The target was holo-[acyl-carrier-protein] synthase from Nitrobacteraceae.

Target sequence: MMVLGHGVDLVDVESIRRWIEDPRDPLVSRCFNAEEITEIGEGSDRVERLAGRFAAKEAVLKALGTGYGAGISFKDVVVRRNAGCPPEVVLRGGAASAAAAMGVIDWKLSISHAGGMSIASAIALGVPPQSAHPAEGPR

Starting nanobody, numbered sequentially along the chain: QVQLVESGGGLVQPGGSLRLSCAASRSISRIFWTGWYRQAPGKERESVASHVMSGDTYYADSVKGRFTISRDNAKNTVYLQMNSLKPEDTAVYYCTTIGSELLLRSWGQGTQVTVSS

A model of the two together, with the target as the first chain:
């Protein structure tokens, strides 16, 4: 099993606070699925948890190296956390397709908070596709 | 930080059209979110239109069907096409962005749009 990609992202927690406190700007629901919003909850550390999850989504997308313009949405990258376990990455849609094309089988994700910032590191693990003679097409 | 410069504002008659431009100082392909806000005299700044990188767009109800946000990555420019303008659209229009690296919001200086007969 090899490292196929690595992404790191850093997010200013206060920027997230200002972002989500503007009710005219529905960015939370545009970037996070309902299940993620429910899991993050409403506690006093909600803003920090949103910042960490945003950083994680960005780190995963950077590890894939595809950018946003390949039909990939923030909602395609789902971050889940079971109590006492490391955060888990679940990919959907265009993000899942990109990961599969790279040969990604697993992810290692870490999120940390300090100094008003959240950072996430995402490592894509897997087996590179076989040597590239593309499937014969009519061309 | 991204520096933003708006242009294209001016005086226009009701029913007219304007296109606002917002030139960004760095590649807009690394900008998570772009948008247009406006502020009329005596009112709070309000969101008009916005675009999240994956092509998802938002429009305020008061401008749906009349305004269109778009962008040209090659020119690092975001546009707001404003059609069927009404006196109620009179405001200073601001371009705004949220960068993908630190989610820092940047604002332009604003451009005046006046819709008057």
């Amino acid at each position: 099993m090899m490292v196929l990609g690595h992404g790191v992202d850093l997010v200013d927690v206060e920027s997230i606070r200002r972002w989500i406190e503007d009710p005219r700007d529905p960015l939370v629901s545009r970037c996070f699925n309902a299940e993620e919003i429910t899991e993050i909850g409403e506690g006093s550390d909600r803003v920090e948890r949103l910042a960490g999850r945003f950083a994680a989504k960005e780190a995963v997308l950077k590890a894939l190296g595809t950018g946003y313009g390949a039909g990939i949405s923030f909602k395609d990258v789902v971050v889940r956390r079971n109590a006492g376990c490391p955060p888990e990455v679940v990919l959907r849609g265009g993000a899942a397709s990109a990961a599969a094309a790279m040969g990604v089988i697993d992810w290692k994700l870490s999120i940390s908070h300090a100094g008003g910032m959240s950072i996430a590191s995402a490592i894509a693990l897997g087996v590179p596709p076989q040597s590239a003679h593309p499937a014969e097409g009519p061309r | 930080q991204v520096q933003l410069v708006e242009s294209g504002g001016g005086l226009v008659q009701p029913g007219g059209s304007l296109r606002l431009s917002c030139a960004a100082s760095r590649s807009i392909s690394r900008i998570f979110w772009t948008g247009w806000y406006r502020q009329a005299p005596g009112k709070e700044r309000e969101s008009v239109a916005s675009h999240v990188m994956s092509g998802d767009t938002y429009y305020a109800d008061s401008v749906k069907g009349r305004f269109t946000i778009s962008r040209d990555n090659a020119k690092n420019t975001v546009y707001l096409q404003m059609n069927s303008l009404k006196p109620e659209d009179t405001a200073v229009y601001y371009c705004t962005t949220i960068g993908s690296e630190l989610l820092l919001r940047s604002w332009g200086q604003g451009t005046q749009v006046t819709v008057s007969s």

All structures and binding outcomes described here were computed, and none was measured in an experiment.

## Candidate 1: F32W and V52N

The binder's Phe32, in CDR1, lay against the target's Trp19, Cys31, Phe54 and Phe74, while Val52, in CDR2, rested on the target's Arg30. With both swapped, the candidate was predicted to bind worse than the starting design. Its pose was too uncertain to assign contacts. Tryptophan may have crowded the hydrophobic site, or asparagine may have been too polar to replace valine.

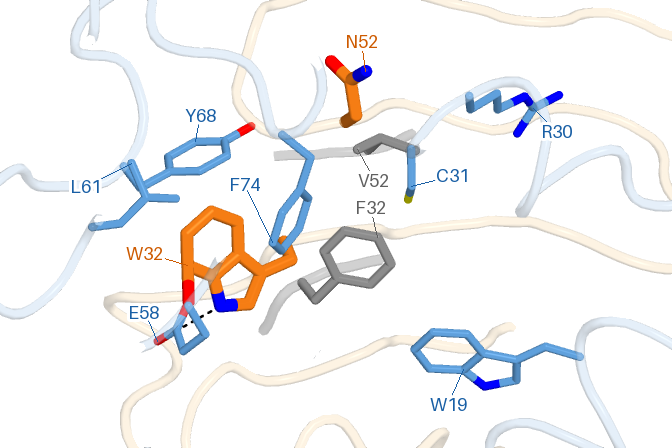
F32W and V52N are shown with target residues including Trp19, Arg30, Cys31 and Phe74, with old side chains gray, new ones orange and target residues blue. Only one of the repeated predictions is pictured each time, with dashes for its possible hydrogen bonds; some don't hold up in repeat predictions, and the text doesn't count them.

## Candidate 2: W33N and D56W

Trp33 in CDR1 covered the target's Asp25 and Leu27, and Asp56 in CDR2 made a backbone hydrogen bond with the target's Arg30. The modelled interaction got weaker after the two swaps, and no reliable pose emerged. Losing either an aromatic face or a negative charge beside the arginine could have been responsible.

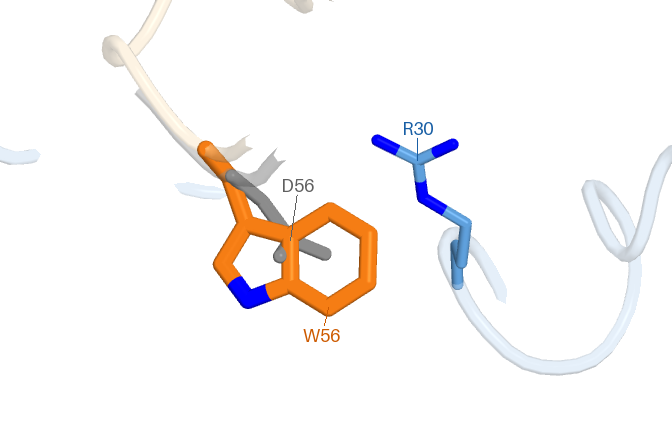
D56W is shown beside the target's Arg30, with the variant laid onto the earlier design's pose.

## Candidate 3: S100R and L103V

Both swaps fell in CDR3. Ser100 only brushed the target's Asp9, Glu58 and Tyr68. Leu103 nestled among the target's Val11, Ile16, Trp19 and Phe54 and formed a backbone hydrogen bond with Ser15.

The pair was expected to reduce affinity, and the binder could not be placed with confidence. Valine is shorter than leucine and may have left the hydrophobic pocket underfilled. Arginine might also have been too bulky at position 100, despite the nearby acids.

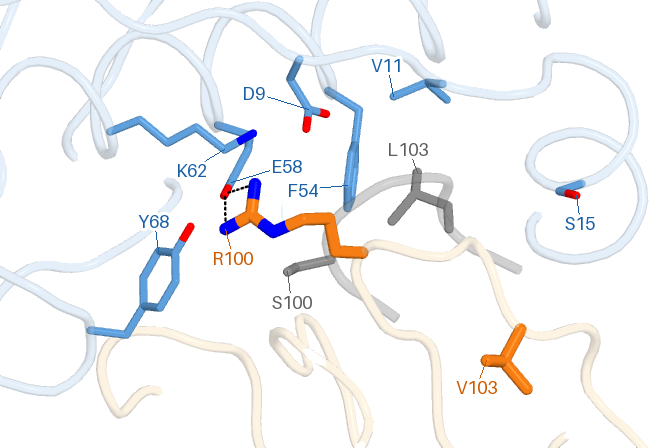
S100R and L103V are shown with the target's Asp9, Val11, Phe54, Glu58 and Tyr68.

## Candidate 4: Y58R and L103V

The same shortening of Leu103 in its pocket was combined with a swap at CDR2's Tyr58, which grazed the target's Arg24 and Arg30. This candidate was predicted to bind worse and gave no dependable pose. L103V was common to two weaker candidates, which cast suspicion on it, although it was never tested alone.

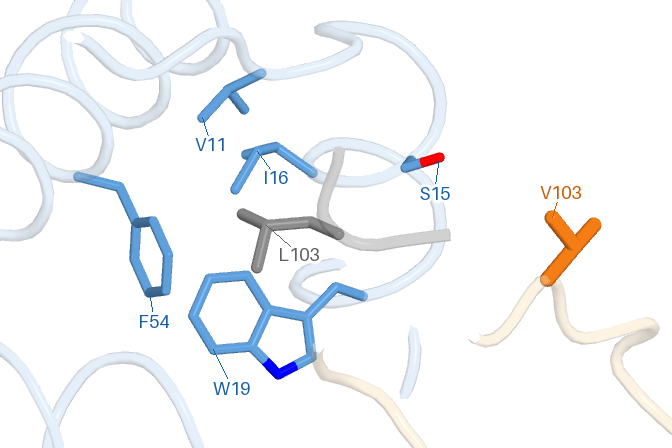
L103V, laid onto the earlier design's pose, is shown with the target's Val11, Ser15, Ile16, Trp19 and Phe54.

## Candidate 5: E101L and R105N

In CDR3, Glu101 had marginal contact with the target's Asp9 and Leu10, and Arg105 formed a salt bridge with the target's Asp25. Swapping both weakened the modelled interaction and left the binding geometry unresolved. Neutral asparagine cannot form a salt bridge, which offered a plausible explanation, but the leucine could also have contributed.

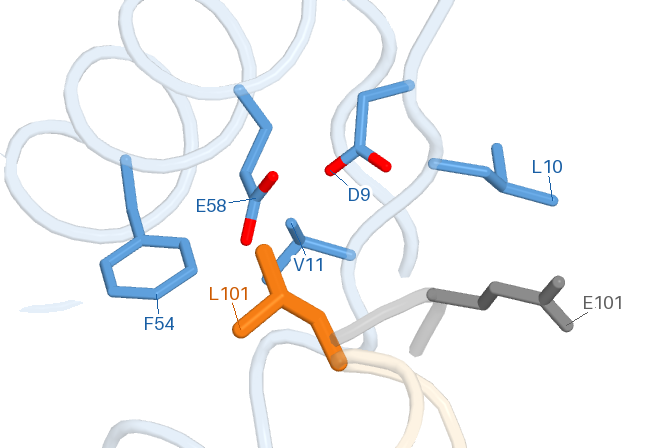
E101L, laid onto the earlier design's pose, is shown near the target's Asp9, Leu10, Val11 and Glu58.

## Candidate 6: V52G and S100K

These swaps removed the Val52 side chain from the target's Arg30 and lengthened Ser100, which sat at the fringe of the target's Asp9, Glu58 and Tyr68. Affinity was expected to fall. With no trustworthy pose, the cause remained open: glycine gives up nonpolar contact and loosens a loop, while lysine needs much more room than serine. The starting sequence remained the working design.

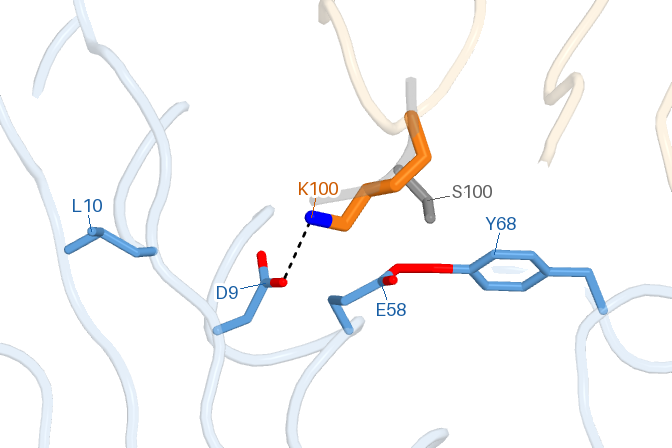
S100K is shown with the target's Asp9, Leu10, Glu58 and Tyr68.

## Candidate 7: W33F and T34I

Two neighbours in CDR1 changed together. Trp33 lay across the target's Asp25 and Leu27, whereas Thr34 had no consistent contact with the target. The candidate was predicted to bind better and became the working design.

Phe33 kept the same partners as tryptophan, and Ile34 still made no lasting contact, so the contacts did not explain the gain. The smaller ring may have fitted more comfortably, or isoleucine may have supported the loop from within the nanobody.

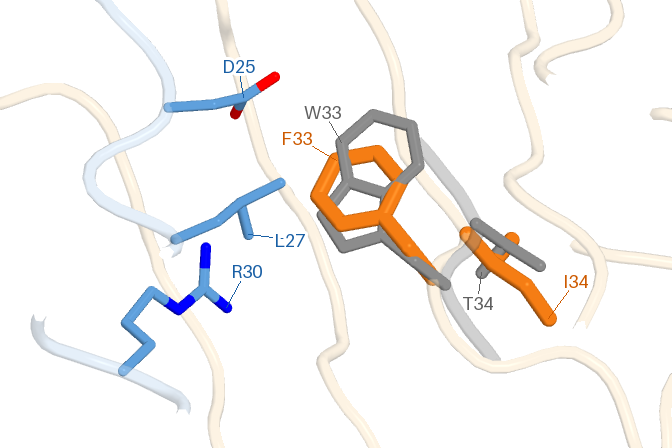
W33F and T34I are shown with the target's Asp25, Leu27 and Arg30.

## Candidate 8: V52D

In the working design, Val52 made only light contact with the target's Leu27, Arg30 and Cys31. Aspartate in its place was expected to reduce affinity.

Asp52 merely skimmed the target's Arg30 and formed no salt bridge. The binder's Tyr58 settled against that arginine, but Asp56 lost both its salt bridge and its backbone hydrogen bond to it. The new charge probably suited the partly hydrophobic surroundings poorly and disturbed an existing ion pair.

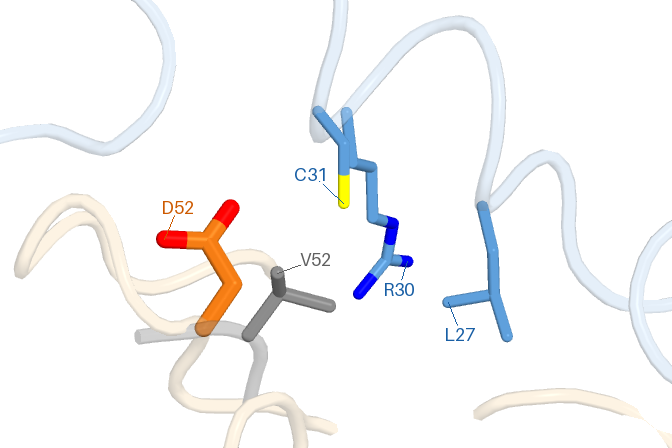
V52D is shown with the target's Leu27, Arg30 and Cys31.

## Candidate 9: F33M and M53E

Phe33 rested on the target's Asp25 and Leu27, and Met53 in CDR2 leaned against the target's Tyr68. The modelled interaction got weaker with these swaps, and the pose became uncertain. Flexible methionine may have been a poor substitute for a flat ring at position 33. Glutamate at position 53 may also have been repelled by the target's nearby Glu58.

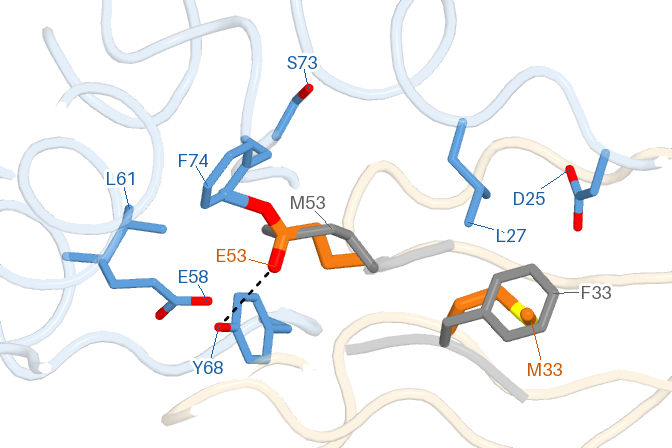
M53E and F33M are shown with the target's Asp25, Leu27, Glu58, Tyr68 and Phe74.

## Candidate 10: D56Y and S100W

Asp56 lay against the target's Arg30, holding it through a salt bridge and a backbone hydrogen bond. Ser100 just reached the target's Asp9 and Glu58. With aromatic residues at both positions, the candidate was predicted to bind far worse, and no credible pose was found. Tyrosine could not preserve the ion pair, and tryptophan may have been too large for the space around the serine.

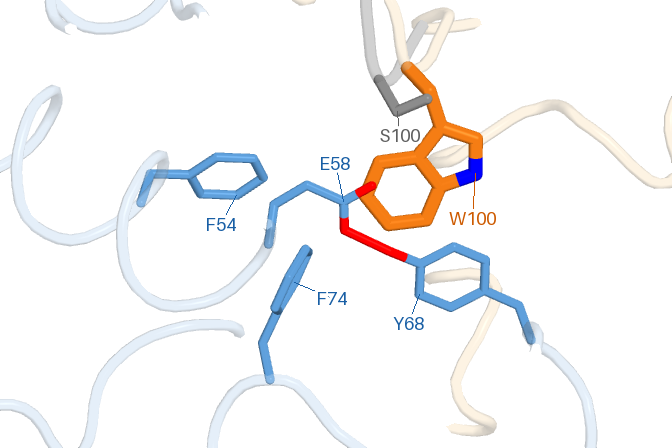
S100W is shown with the target's Phe54, Glu58, Tyr68 and Phe74.

## Candidate 11: V52I

This swap added one methylene group to Val52, which was loosely in touch with the target's Leu27, Arg30 and Cys31. It was expected to enhance affinity and was carried forward.

Ile52 sat firmly against the target's Leu27 and Arg30, apparently filling space that valine had left open. An arginine's hydrocarbon stem can serve as a nonpolar surface. A preference for hydrophobic bulk here also fitted the weaker predictions for the candidates carrying asparagine, glycine or aspartate.

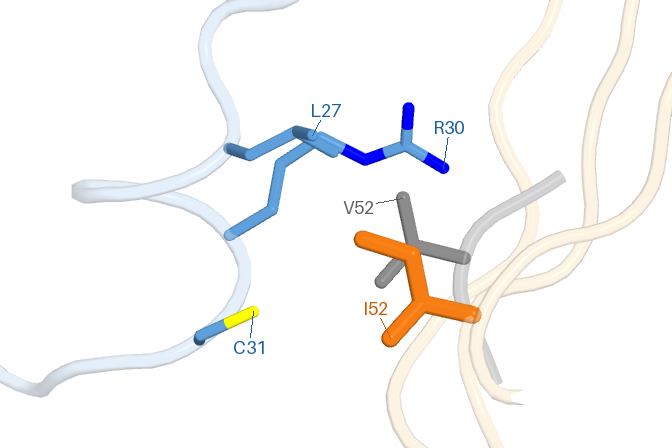
V52I is shown with the target's Leu27, Arg30 and Cys31.

## Candidate 12: S50R and D56S

Both CDR2 residues engaged the target's Arg30, Ser50 through a hydrogen bond and Asp56 through close contact and a salt bridge. After the swaps, the modelled interaction was much weaker and its geometry could not be established. Together they removed a negative charge and added a positive one beside the arginine, probably turning attraction into repulsion. Every candidate lacking Asp56 was predicted to bind worse, though each carried a second swap.

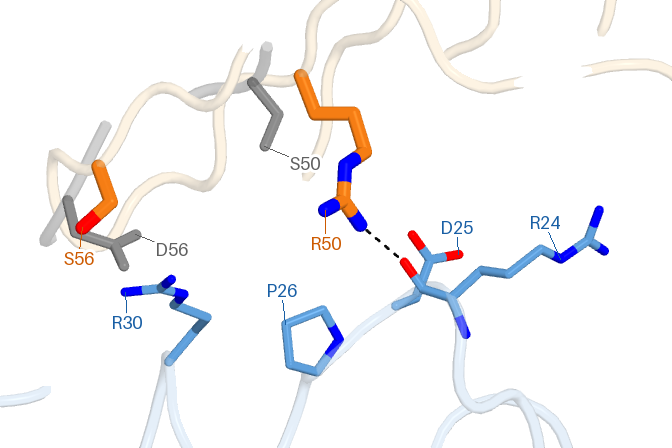
S50R and D56S are shown with the target's Arg24, Asp25, Pro26 and Arg30.

## Candidate 13: F32Y

A hydroxyl was added to Phe32, whose ring sat among the target's Trp19, Cys31 and Phe54. The candidate was predicted to bind worse.

Tyr32 made a hydrogen bond to the target's Asp9 and lay against Trp19, Phe54 and Glu58, no longer against Cys31. The binder's Arg30 gained a salt bridge with the target's Glu58. The target's Trp19 picked up contact with Phe33 but lost it with Leu103. The hydroxyl probably drew the ring toward polar partners, and the new bonds did not appear to repay the disturbed hydrophobic fit.

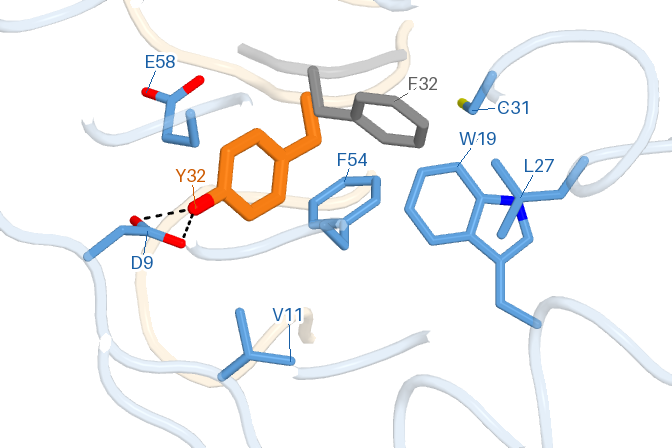
F32Y is shown with the target's Asp9, Trp19, Cys31, Phe54 and Glu58.

## Candidate 14: S29I

Ser29 in CDR1 made glancing contact with the target's Tyr68. Swapping it for isoleucine left predicted affinity about the same, and the working design kept serine. Ile29 touched the tyrosine just as lightly, although the binder's Ser54 gained a hydrogen bond to that residue's backbone. The position seemed too peripheral for added hydrophobic bulk to matter.

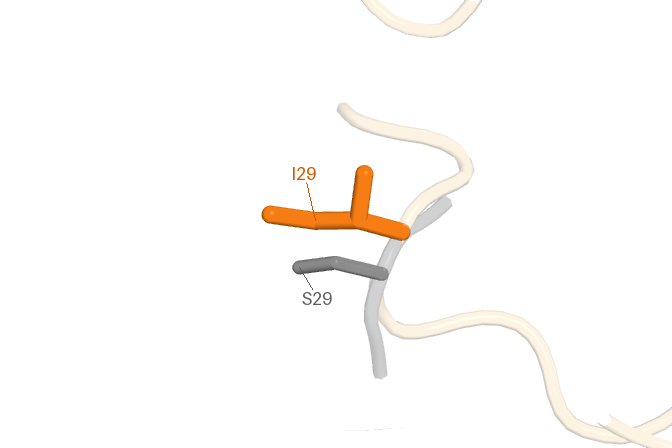
S29I is shown with no target residue close enough to be drawn.

## Candidate 15: M53R and Y58R

Two arginines entered CDR2. One replaced Met53, which lay against the target's Tyr68 and Phe74, and the other replaced Tyr58, which scarcely met the target's Arg30. The modelled interaction got stronger, and both swaps joined the working design.

Arg53 stayed against the target's Tyr68 and formed a salt bridge with Glu58. The binder's Arg58 lay along the target's Pro26 and Arg30. Elsewhere, Ser54 gained contact with the target's Ser73 and Phe74, and Leu102 with Asp12.

Arginine plausibly suited position 53 by combining a long nonpolar stem with a charge complementary to the glutamate, consistent with the weaker prediction for the M53E candidate. Neither swap was tested alone, however, so the credit could not be divided. Y58R had also appeared in a weaker candidate, where L103V may have masked any benefit.

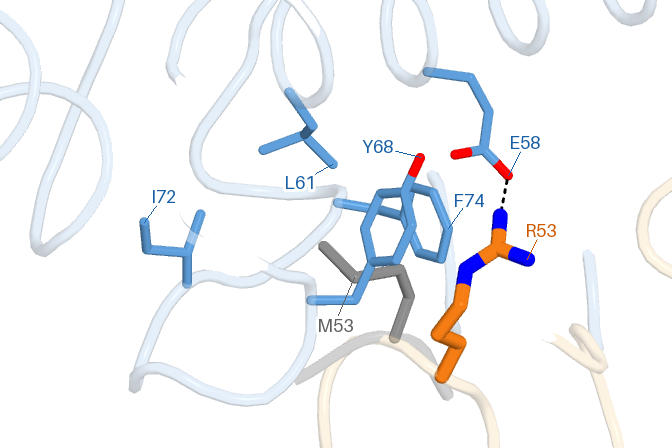
M53R is shown with the target's Glu58, Leu61, Tyr68, Ile72 and Phe74.

## Candidate 16: F33Y

Here a hydroxyl was added to Phe33, the ring covering the target's Asp25 and Leu27. The swap was expected to enhance affinity and was kept.

Tyr33 preserved both contacts and added a hydrogen bond to the target's Asp25. The likely advantage was that an acceptor already lay beside the ring. At position 32, the same chemical change had come with a rearrangement of the hydrophobic contacts.

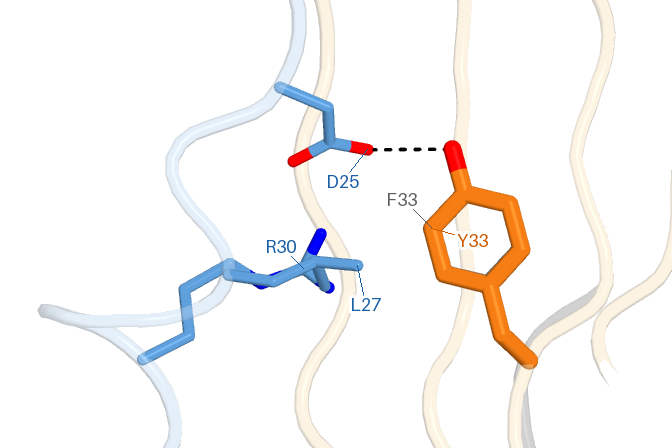
F33Y is shown with the target's Asp25, Leu27 and Arg30.

## Candidate 17: F32L

Phe32, now seated against the target's Cys31, Phe54 and Phe74, was swapped for leucine. The candidate was predicted to bind worse.

Leu32 touched the target's Trp19, Phe54 and Phe74 but lost Cys31, and the binder's Ser54 lost its contact with Phe74. Hydrophobicity alone seemed insufficient. Taken with the tyrosine and tryptophan candidates, this suggested a site matched to the size and flat shape of phenylalanine.

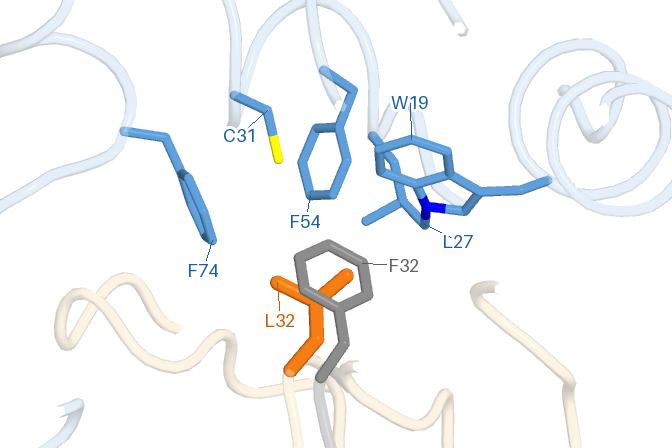
F32L is shown with the target's Trp19, Leu27, Cys31, Phe54 and Phe74.

## Candidate 18: L104E

Leu104 in CDR3 had faint contact with the target's Asp12 and Ser15. With glutamate there, the modelled interaction was essentially unchanged, and the swap was not kept. Glu104 only grazed the target's Ser15, while the binder's Arg30 gained contact with the target's Tyr68. Position 104 was probably exposed enough to accept a charge at little cost.

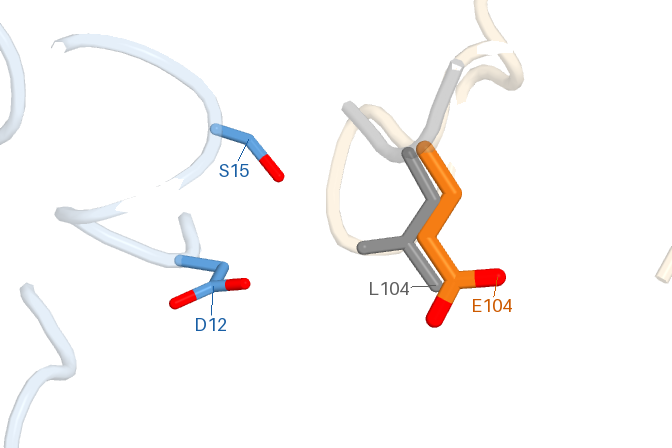
L104E is shown with the target's Asp12 and Ser15.

## What the predictions favored

The best design was candidate 16, which differed from the start by W33Y, T34I, V52I, M53R and Y58R. It was predicted to bind far better than the starting nanobody, and its modelled interface was moderately confident.

Final sequence: QVQLVESGGGLVQPGGSLRLSCAASRSISRIFYIGWYRQAPGKERESVASHIRSGDTRYADSVKGRFTISRDNAKNTVYLQMNSLKPEDTAVYYCTTIGSELLLRSWGQGTQVTVSS

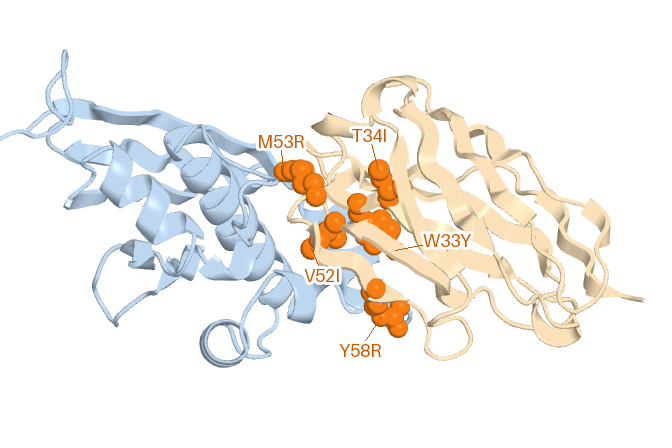
The final complex is shown with the target pale blue, the binder pale orange and the side chains that differ from the start as orange spheres.

The predictions favored well-fitted nonpolar side chains on the target's hydrophobic patch. The binder's Phe32 met Cys31, Phe54 and Phe74, and its Leu103 sat among Val11, Ile16, Trp19 and Phe54. The binder's Ile98 and Leu102, never varied, extended this surface, and Ile52 supplied branched bulk against the target's Arg30 and Phe74.

Around that patch, the models favored polar groups with a partner in reach. Position 33 suited an aromatic ring able to donate a hydrogen bond to the target's Asp25. The target's Arg30 was held by the binder's small Ser50 and acidic Asp56, with Arg58 alongside. Position 53 accommodated a long, positive side chain that spanned the target's Tyr68 and reached Glu58.

The clearest changes to avoid, as predicted from single swaps, were tyrosine or leucine at binder position 32 and aspartate at 52. Paired swaps also argued, less directly, against shortening Leu103, enlarging Ser100, removing Asp56, putting arginine at 50 or putting an acid at 53. Positions 29 and 104 appeared tolerant, but the swaps tried there offered no predicted gain.